# Nanobody mutations against a GntR family regulator from Bacillota

Target, a GntR family transcriptional regulator (possibly a single domain of it): MFTIDVMSRVPVYEQLIKQVEDQVLKGIMKEGDKMPSVRSLSMELSTNPNTIQKAYMELDRRGILVSVPGKGSFISAEALKIVGNQSKEKLSDLKEIVRKLAYAGVSKSEITDMIEEVYKRI

Starting nanobody (VHH): EVQLQASGGGLVQAGGSLRLSCAASGRTSSIFIMAWFRQAPGKEREFVTAITWRAGTTSYTDSVKGRFTISRDNAKNTVYLEMNSLKPEDTAVYYCATTTKLVLTMRPKPEQLAYWGQGTQVTVSS

Predicted complex (target, then binder):
Amino acid sequence: MFTIDVMSRVPVYEQLIKQVEDQVLKGIMKEGDKMPSVRSLSMELSTNPNTIQKAYMELDRRGILVSVPGKGSFISAEALKIVGNQSKEKLSDLKEIVRKLAYAGVSKSEITDMIEEVYKRI
Amino acid sequence: EVQLQASGGGLVQAGGSLRLSCAASGRTSSIFIMAWFRQAPGKEREFVTAITWRAGTTSYTDSVKGRFTISRDNAKNTVYLEMNSLKPEDTAVYYCATTTKLVLTMRPKPEQLAYWGQGTQVTVSS
Repeated sequence: MFTIDVMSRVPVYEQLIKQVEDQVLKGIMKEGDKMPSVRSLSMELSTNPNTIQKAYMELDRRGILVSVPGKGSFISAEALKIVGNQSKEKLSDLKEIVRKLAYAGVSKSEITDMIEEVYKRI
Repeated sequence: EVQLQASGGGLVQAGGSLRLSCAASGRTSSIFIMAWFRQAPGKEREFVTAITWRAGTTSYTDSVKGRFTISRDNAKNTVYLEMNSLKPEDTAVYYCATTTKLVLTMRPKPEQLAYWGQGTQVTVSS
């Protein structure tokens, strides 16, 4: 979902980080794309500028953004690789979920059918 | 759902001016950014300018900087594009486009914009 939910239990700065990561992963944001200024985005989202700044600083620390003084923050050349590696770490979680479903009696074919369904919608 | 109505196009001589309007209706309270694109015959749609709905932050493609001005009237849910010092190369169909989703750039790509107006023809003669 490409929205920010101020009523969510997830902090807004984490939601913003996930939005950037998701848009990079999906190819919507690419290397060299310029982020909105902290002030502009703070106004658009009606959110404290410090929250936006915190999200931008964390993305920079992870290597997803690069800050250029006086010019702003940009999607880095390494962004897609970094975000992609984070997604691959989810395979371990998936294995555990599948194991629990198997213990609960969900058949291999049911899980395989669901996988096929997901890939058809991409 | 947002509907967009673009208007104000026409025929003008080089050096002339036009003012385009893009009126939004429907779920306008959730609009995030409004952008103008243009498409000349045989070419891809290209970004012209954008304005954010709340902050009013603007961006322009280089070829129109200093000649075009985007503005908004939030009370009327309308965005304006004032085009001055028009050149024949500005001839195109001009489209306004918007989205209610988070856009993290001031130069949105067409794929990021869910709602498009029908377009209005601008023709600049030599």

The target site combined nonpolar helix residues (L16, V20, L41, L45), the acidic helix residue E44, and loops at the N-terminus and around I28 to P36. Residues are numbered sequentially along each chain, not by an antibody scheme. All structures and binding effects described here were computed, not measured.

## Round 1: F32->R

The starting design was the first running best. It had no reliable modelled position on the target, so binder F32 in CDR1 had no known partners. The predicted effect of F32->R on affinity was detrimental. Trading the aromatic ring for a positive charge left the placement uncertain, and the mutation was dropped.

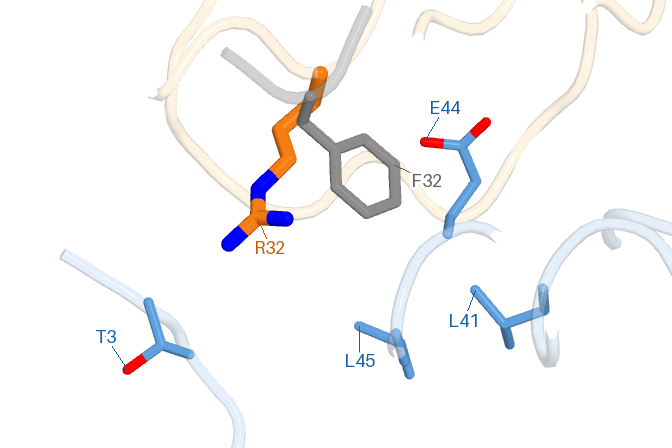
F32->R near target T3, L41, E44 and L45, with the old side chain gray, the new one orange and target residues blue. In every panel, a dashed line is a polar contact in that particular model; the text counts only contacts that most of the models share.

## Round 2: T105->D

Binder T105 in CDR3 likewise had no assignable contacts. Following T105->D, the modelled complex was less stable. The acidic variant was also poorly placed, leaving no contacts to explain the loss, and it was discarded.

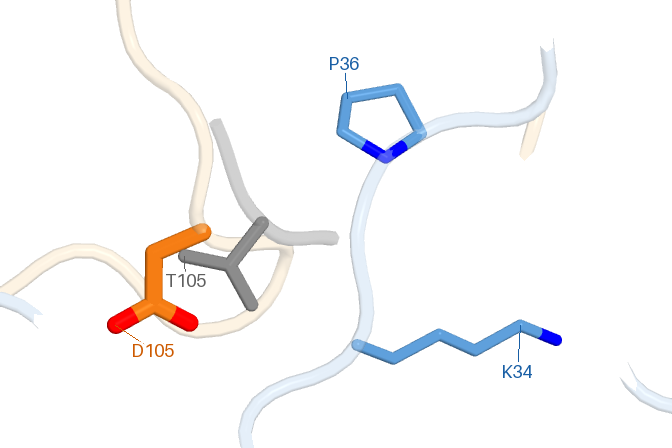
T105->D with target K34 and P36.

## Round 3: W53->R and L104->I

Binder W53 in CDR2 and L104 in CDR3, both without established partners, changed together. Relative to the running best, the pair made the predicted interaction weaker. No dependable pose emerged, and the cost could have come from either the lost ring or the altered branching. Neither was kept.

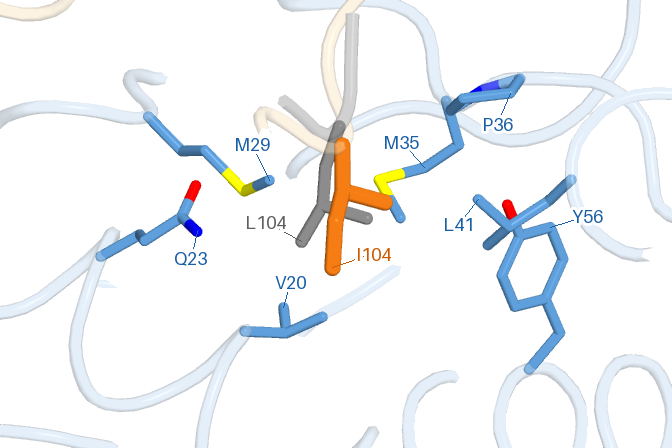
L104->I among target V20, Q23, M29, M35, P36 and L41.

## Round 4: I33->V

Binder I33 in CDR1, also without defined contacts, was shortened by one carbon. For the I33->V variant, the expected strength of binding stayed about the same. This conservative swap left the pose unresolved, and the starting design remained the running best.

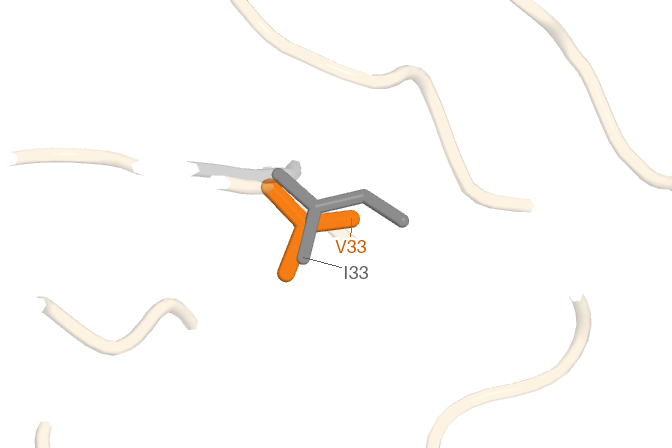
I33->V, with no target residue close enough to draw.

## Round 5: R54->Q

Binder R54 in CDR2, whose partners were unknown, was exchanged for a neutral amide. The computed effect on affinity was unfavorable. The variant still lacked a trustworthy placement, so any role for the charge remained a guess, and R54 stayed.

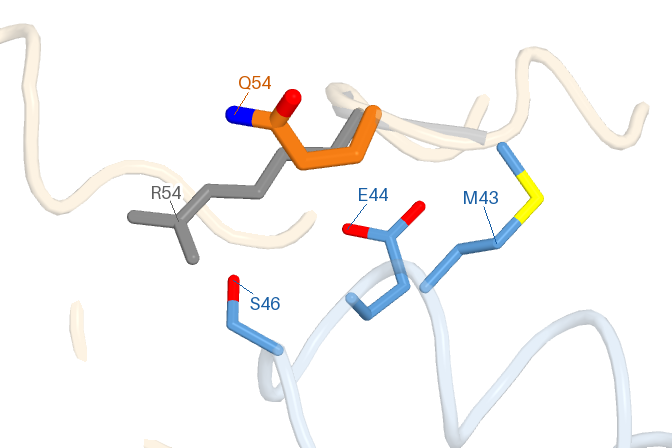
R54->Q beside target M43, E44 and S46.

## Round 6: T52->R and K109->R

Binder T52 in CDR2 and K109 in CDR3 had no contacts that could be assigned. Following the two mutations, the predicted complex was far more stable, and this design became the running best.

The nanobody now had a well-defined pose. R52 lay against target P36 and E44 and formed a salt bridge with E44. R109 formed a salt bridge with target D33, hydrogen-bonded to the I28 backbone and rested against K30 despite their like charges. Arginine's reach and broad hydrogen-bonding head plausibly anchored both loops to carboxylates, although this round did not separate the two contributions.

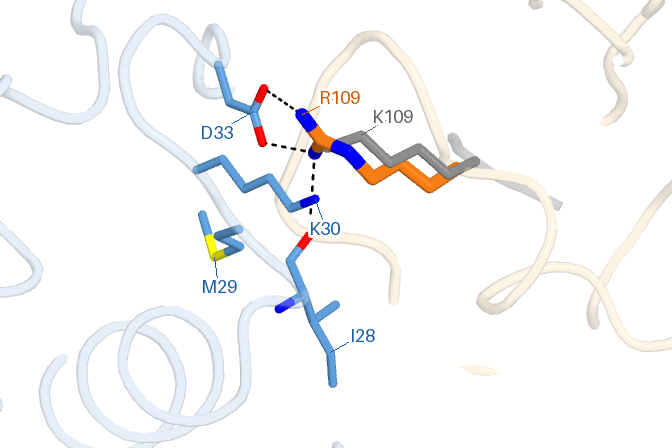
K109->R with target I28, M29, K30 and D33.

## Round 7: R52->Q and L104->I

Binder R52 held the salt bridge to target E44, while binder L104 sat among target L16, Q19, V20, M29 and L41. Compared with the running best, R52->Q with L104->I made the modelled interaction far weaker. The defined pose was lost. Glutamine cannot form a salt bridge, and isoleucine may have fitted the nonpolar patch differently, so either could have contributed. Both were dropped.

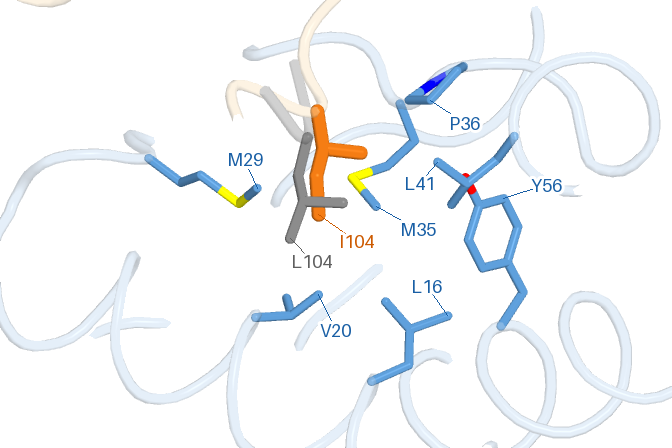
L104->I with target L16, V20, M29, M35, P36 and L41.

## Round 8: R52->N

Binder R52, the partner of target P36 and E44, changed alone. For the R52->N variant, predicted binding strength shrank sharply, and the running best stood. The nanobody again had no reliable placement. This single mutation showed that position 52 mattered in itself, probably because a short, neutral side chain supplies neither arginine's charge nor its reach.

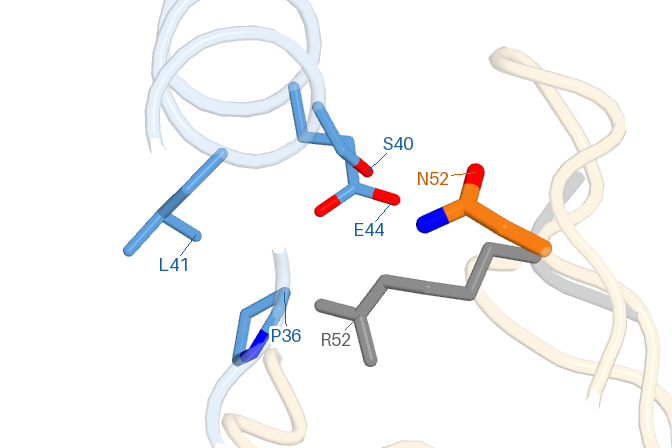
The R52->N variant laid onto the earlier design's pose, with target P36, S40, L41 and E44.

## Round 9: L113->F

Binder L113 in CDR3 made no consistent contact with the target. The predicted effect of L113->F on affinity was beneficial, and the variant became the running best. F113 had no steady target contact either, but binder L102 gained packing against target F2 and Q19. The larger ring may have supported the CDR3 conformation, an indirect effect that the contacts could not confirm.

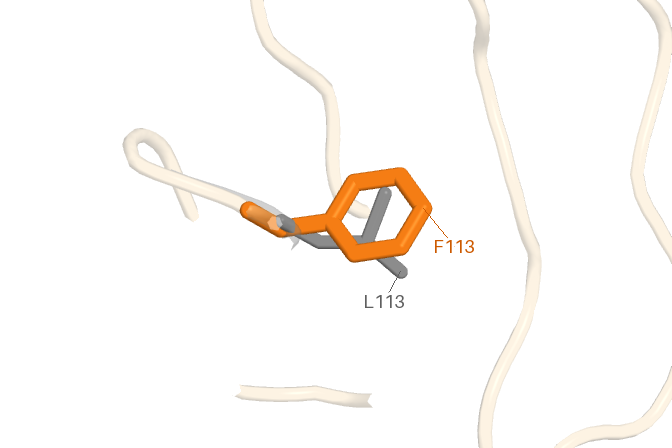
L113->F, with no target residue within drawing range.

## Round 10: K101->E, L102->F and R109->P

In CDR3, binder K101 grazed target F2. Binder L102 paired backbone to backbone with F2 and packed against target F2, I4 and Q19, and binder R109 bridged to target D33. Following the three mutations, the computed complex was much less stable, and none was kept.

The pose became uncertain. Proline removed a salt-bridge partner and restricted the backbone, phenylalanine may have crowded the target's N-terminus, and glutamate reversed a charge. Their separate effects were unknown.

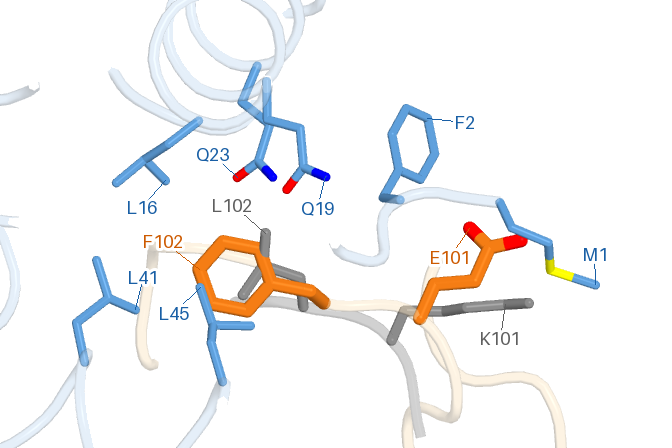
L102->F and K101->E with target M1, F2, L16, Q19, Q23, L41 and L45.

## Round 11: R52->V, K101->L and L104->M

Binder R52 paired with target E44, binder K101 brushed target F2, and binder L104 occupied the patch around target V20. Against the running best, the three substitutions made the expected interaction far weaker, and they were discarded. No dependable pose remained. Losing R52 could have been enough, given round 8, so little was learned about L101 or M104.

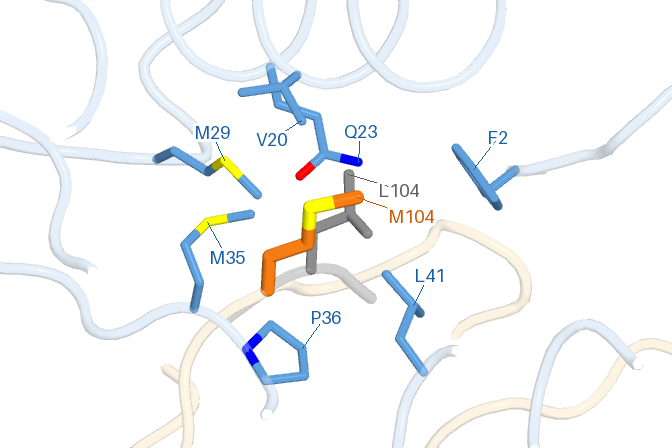
L104->M with target F2, V20, Q23, M29, M35, P36 and L41.

## Round 12: R52->T and L102->I

Binder R52 engaged target P36 and E44, and binder L102 lay along target F2, I4 and Q19. For this double variant, modelled binding strength fell steeply, leaving the running best unchanged. The placement was unresolved. The missing salt bridge was a likely cause, and it masked any effect of isoleucine's branching at 102.

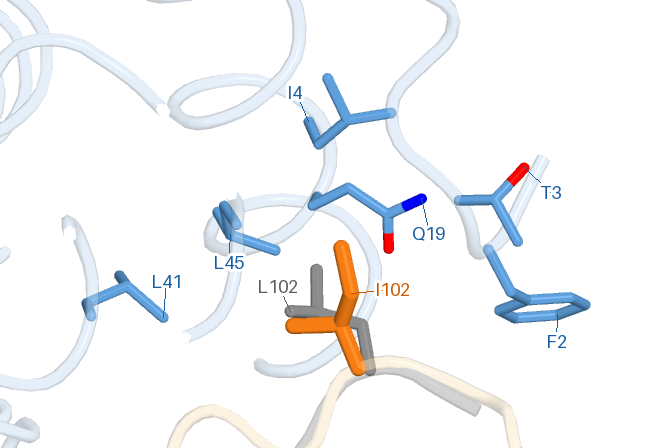
L102->I with target F2, T3, I4, Q19, L41 and L45.

## Round 13: I33->V, K101->Q and A114->E

Binder I33 and A114 (CDR3) had no lasting target contacts, and binder K101 met target F2 only lightly. The predicted effect on affinity was favorable, and all three mutations entered the running best.

Q101 packed against target M1 and F2 and hydrogen-bonded to the F2 backbone, while V33 and E114 made no steady contact. A neutral amide suits an exposed backbone, which offered a plausible explanation, but Q101 was never tested alone. I33->V had made little difference in round 4, though in a design without a defined pose.

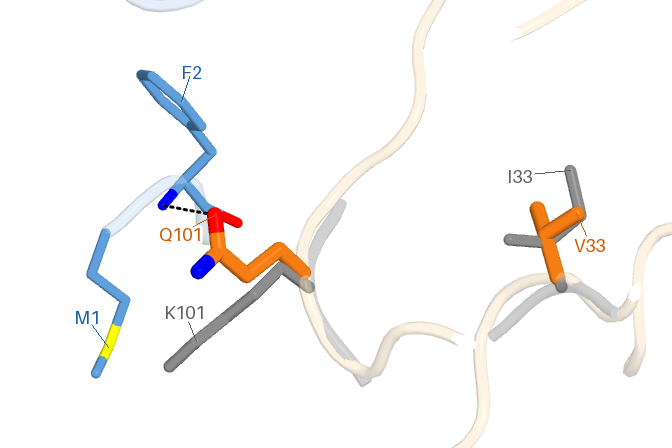
K101->Q and I33->V with target M1 and F2.

## Round 14: F32->L, R52->T and R109->P

Binder F32 and R52 both lay against target E44, and binder R109 engaged target I28, K30 and D33. Following these mutations, the predicted complex was far less stable, and the variant was set aside.

L32 only skimmed target E44, T52 hydrogen-bonded to it, and P109 merely packed against target I28. Binder R54 and A55 gained backbone-mediated hydrogen bonds to E44, and binder L104 reached target P36. However, A55 lost its packing on E44, and the hydrogen bonds from binder T57 to target S40 and binder Q101 to target F2 disappeared. The new contacts apparently could not offset these losses and the missing salt bridges.

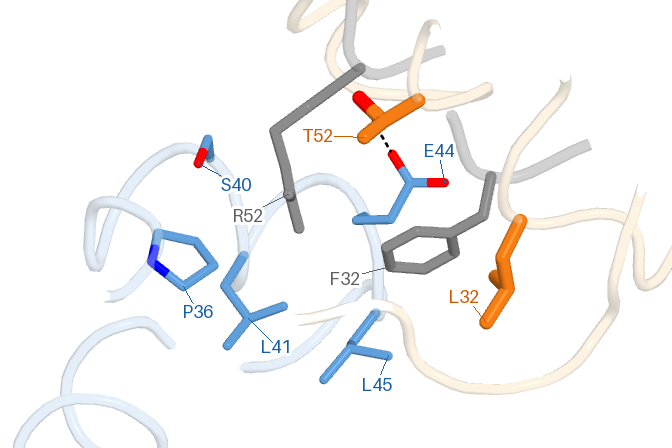
R52->T and F32->L with target P36, S40, L41, E44 and L45.

## Round 15: R52->T, R54->A and L104->I

Binder R52 and R54 both contacted target E44, with R54 also hydrogen-bonding to target S46, and binder L104 filled the nonpolar patch. Relative to the running best, the mutations made the computed interaction much weaker, and none was retained. No reliable pose was found. Removing both arginines beside E44 probably undermined the CDR2 anchor, while the share of L104->I stayed unclear.

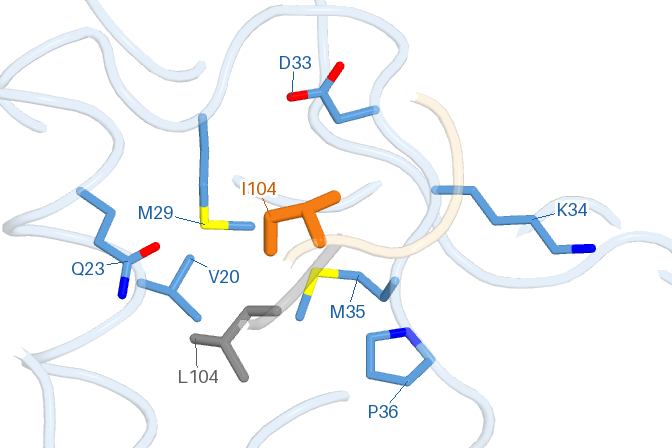
L104->I in the variant laid onto the earlier design's pose, with target V20, Q23, M29 and D33 through P36.

## Round 16: R52->S, L104->V and M106->N

Binder R52 bridged to target E44, and binder L104 sat in the patch around target V20. Binder M106 in CDR3 shared a backbone hydrogen bond with target K34 and packed against K34, M35 and P36. For this variant, predicted binding strength shrank, and the running best stood.

The pose shifted. S52 touched and hydrogen-bonded to target E44, and V104 contacted only target M29 and D33. N106 hydrogen-bonded to the backbone of target G32 and K34 and lay against D33 and K34. Binder F32 moved from target E44 to I4 and L45, and binder W53 gained a backbone-mediated hydrogen bond to E44. Binder A55 stopped packing on E44, and binder T57 lost its bond to target S40. The added polar contacts seemingly did not repay the lost salt bridge and nonpolar packing.

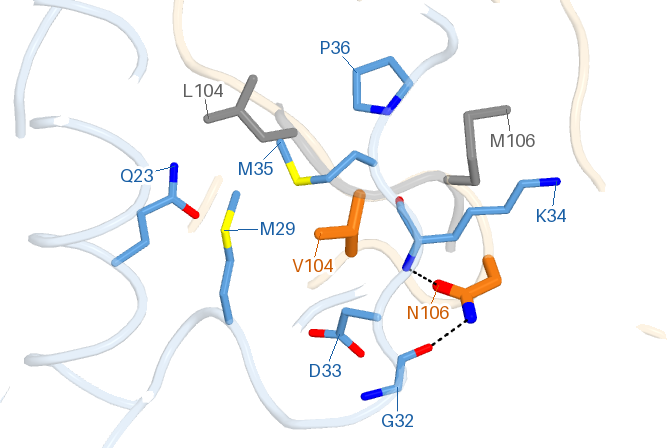
L104->V and M106->N with target Q23, M29 and G32 through P36.

## The final design

The best design overall came from round 13 and carried I33->V, T52->R, K101->Q, K109->R, L113->F and A114->E. It had a confidently modelled interface and was predicted to bind far better than the starting nanobody.

Final sequence: EVQLQASGGGLVQAGGSLRLSCAASGRTSSIFVMAWFRQAPGKEREFVTAIRWRAGTTSYTDSVKGRFTISRDNAKNTVYLEMNSLKPEDTAVYYCATTTQLVLTMRPRPEQFEYWGQGTQVTVSS

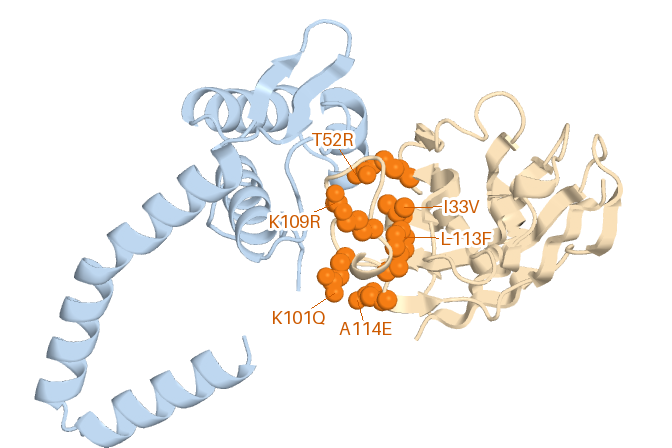
The final complex, with the target pale blue, the binder pale orange and side chains that differ from the start as orange spheres.

## What the target wants

The predictions favored long, positive side chains facing the target's carboxylates: binder R52 at E44, the best-supported requirement, and binder R109 at D33. Binder F32, R54, A55 and T57 completed the contact around target S40, E44 and S46.

Between these anchors, the favored design placed nonpolar CDR3 side chains: L102 against target F2 and I4, L104 among target L16, V20, M29 and L41, and M106 along target K34 to P36. Backbone hydrogen bonds to target F2 and K34, and the amide of binder Q101, accompanied this packing. Phenylalanine was preferred over leucine at binder 113, apparently indirectly.

The predictions argued against shorter, uncharged residues at binder 52, even those able to hydrogen-bond to target E44. Proline at 109 and replacements at 102, 104 or 106 appeared only in losing combinations, so they warrant caution but were not individually shown to be harmful.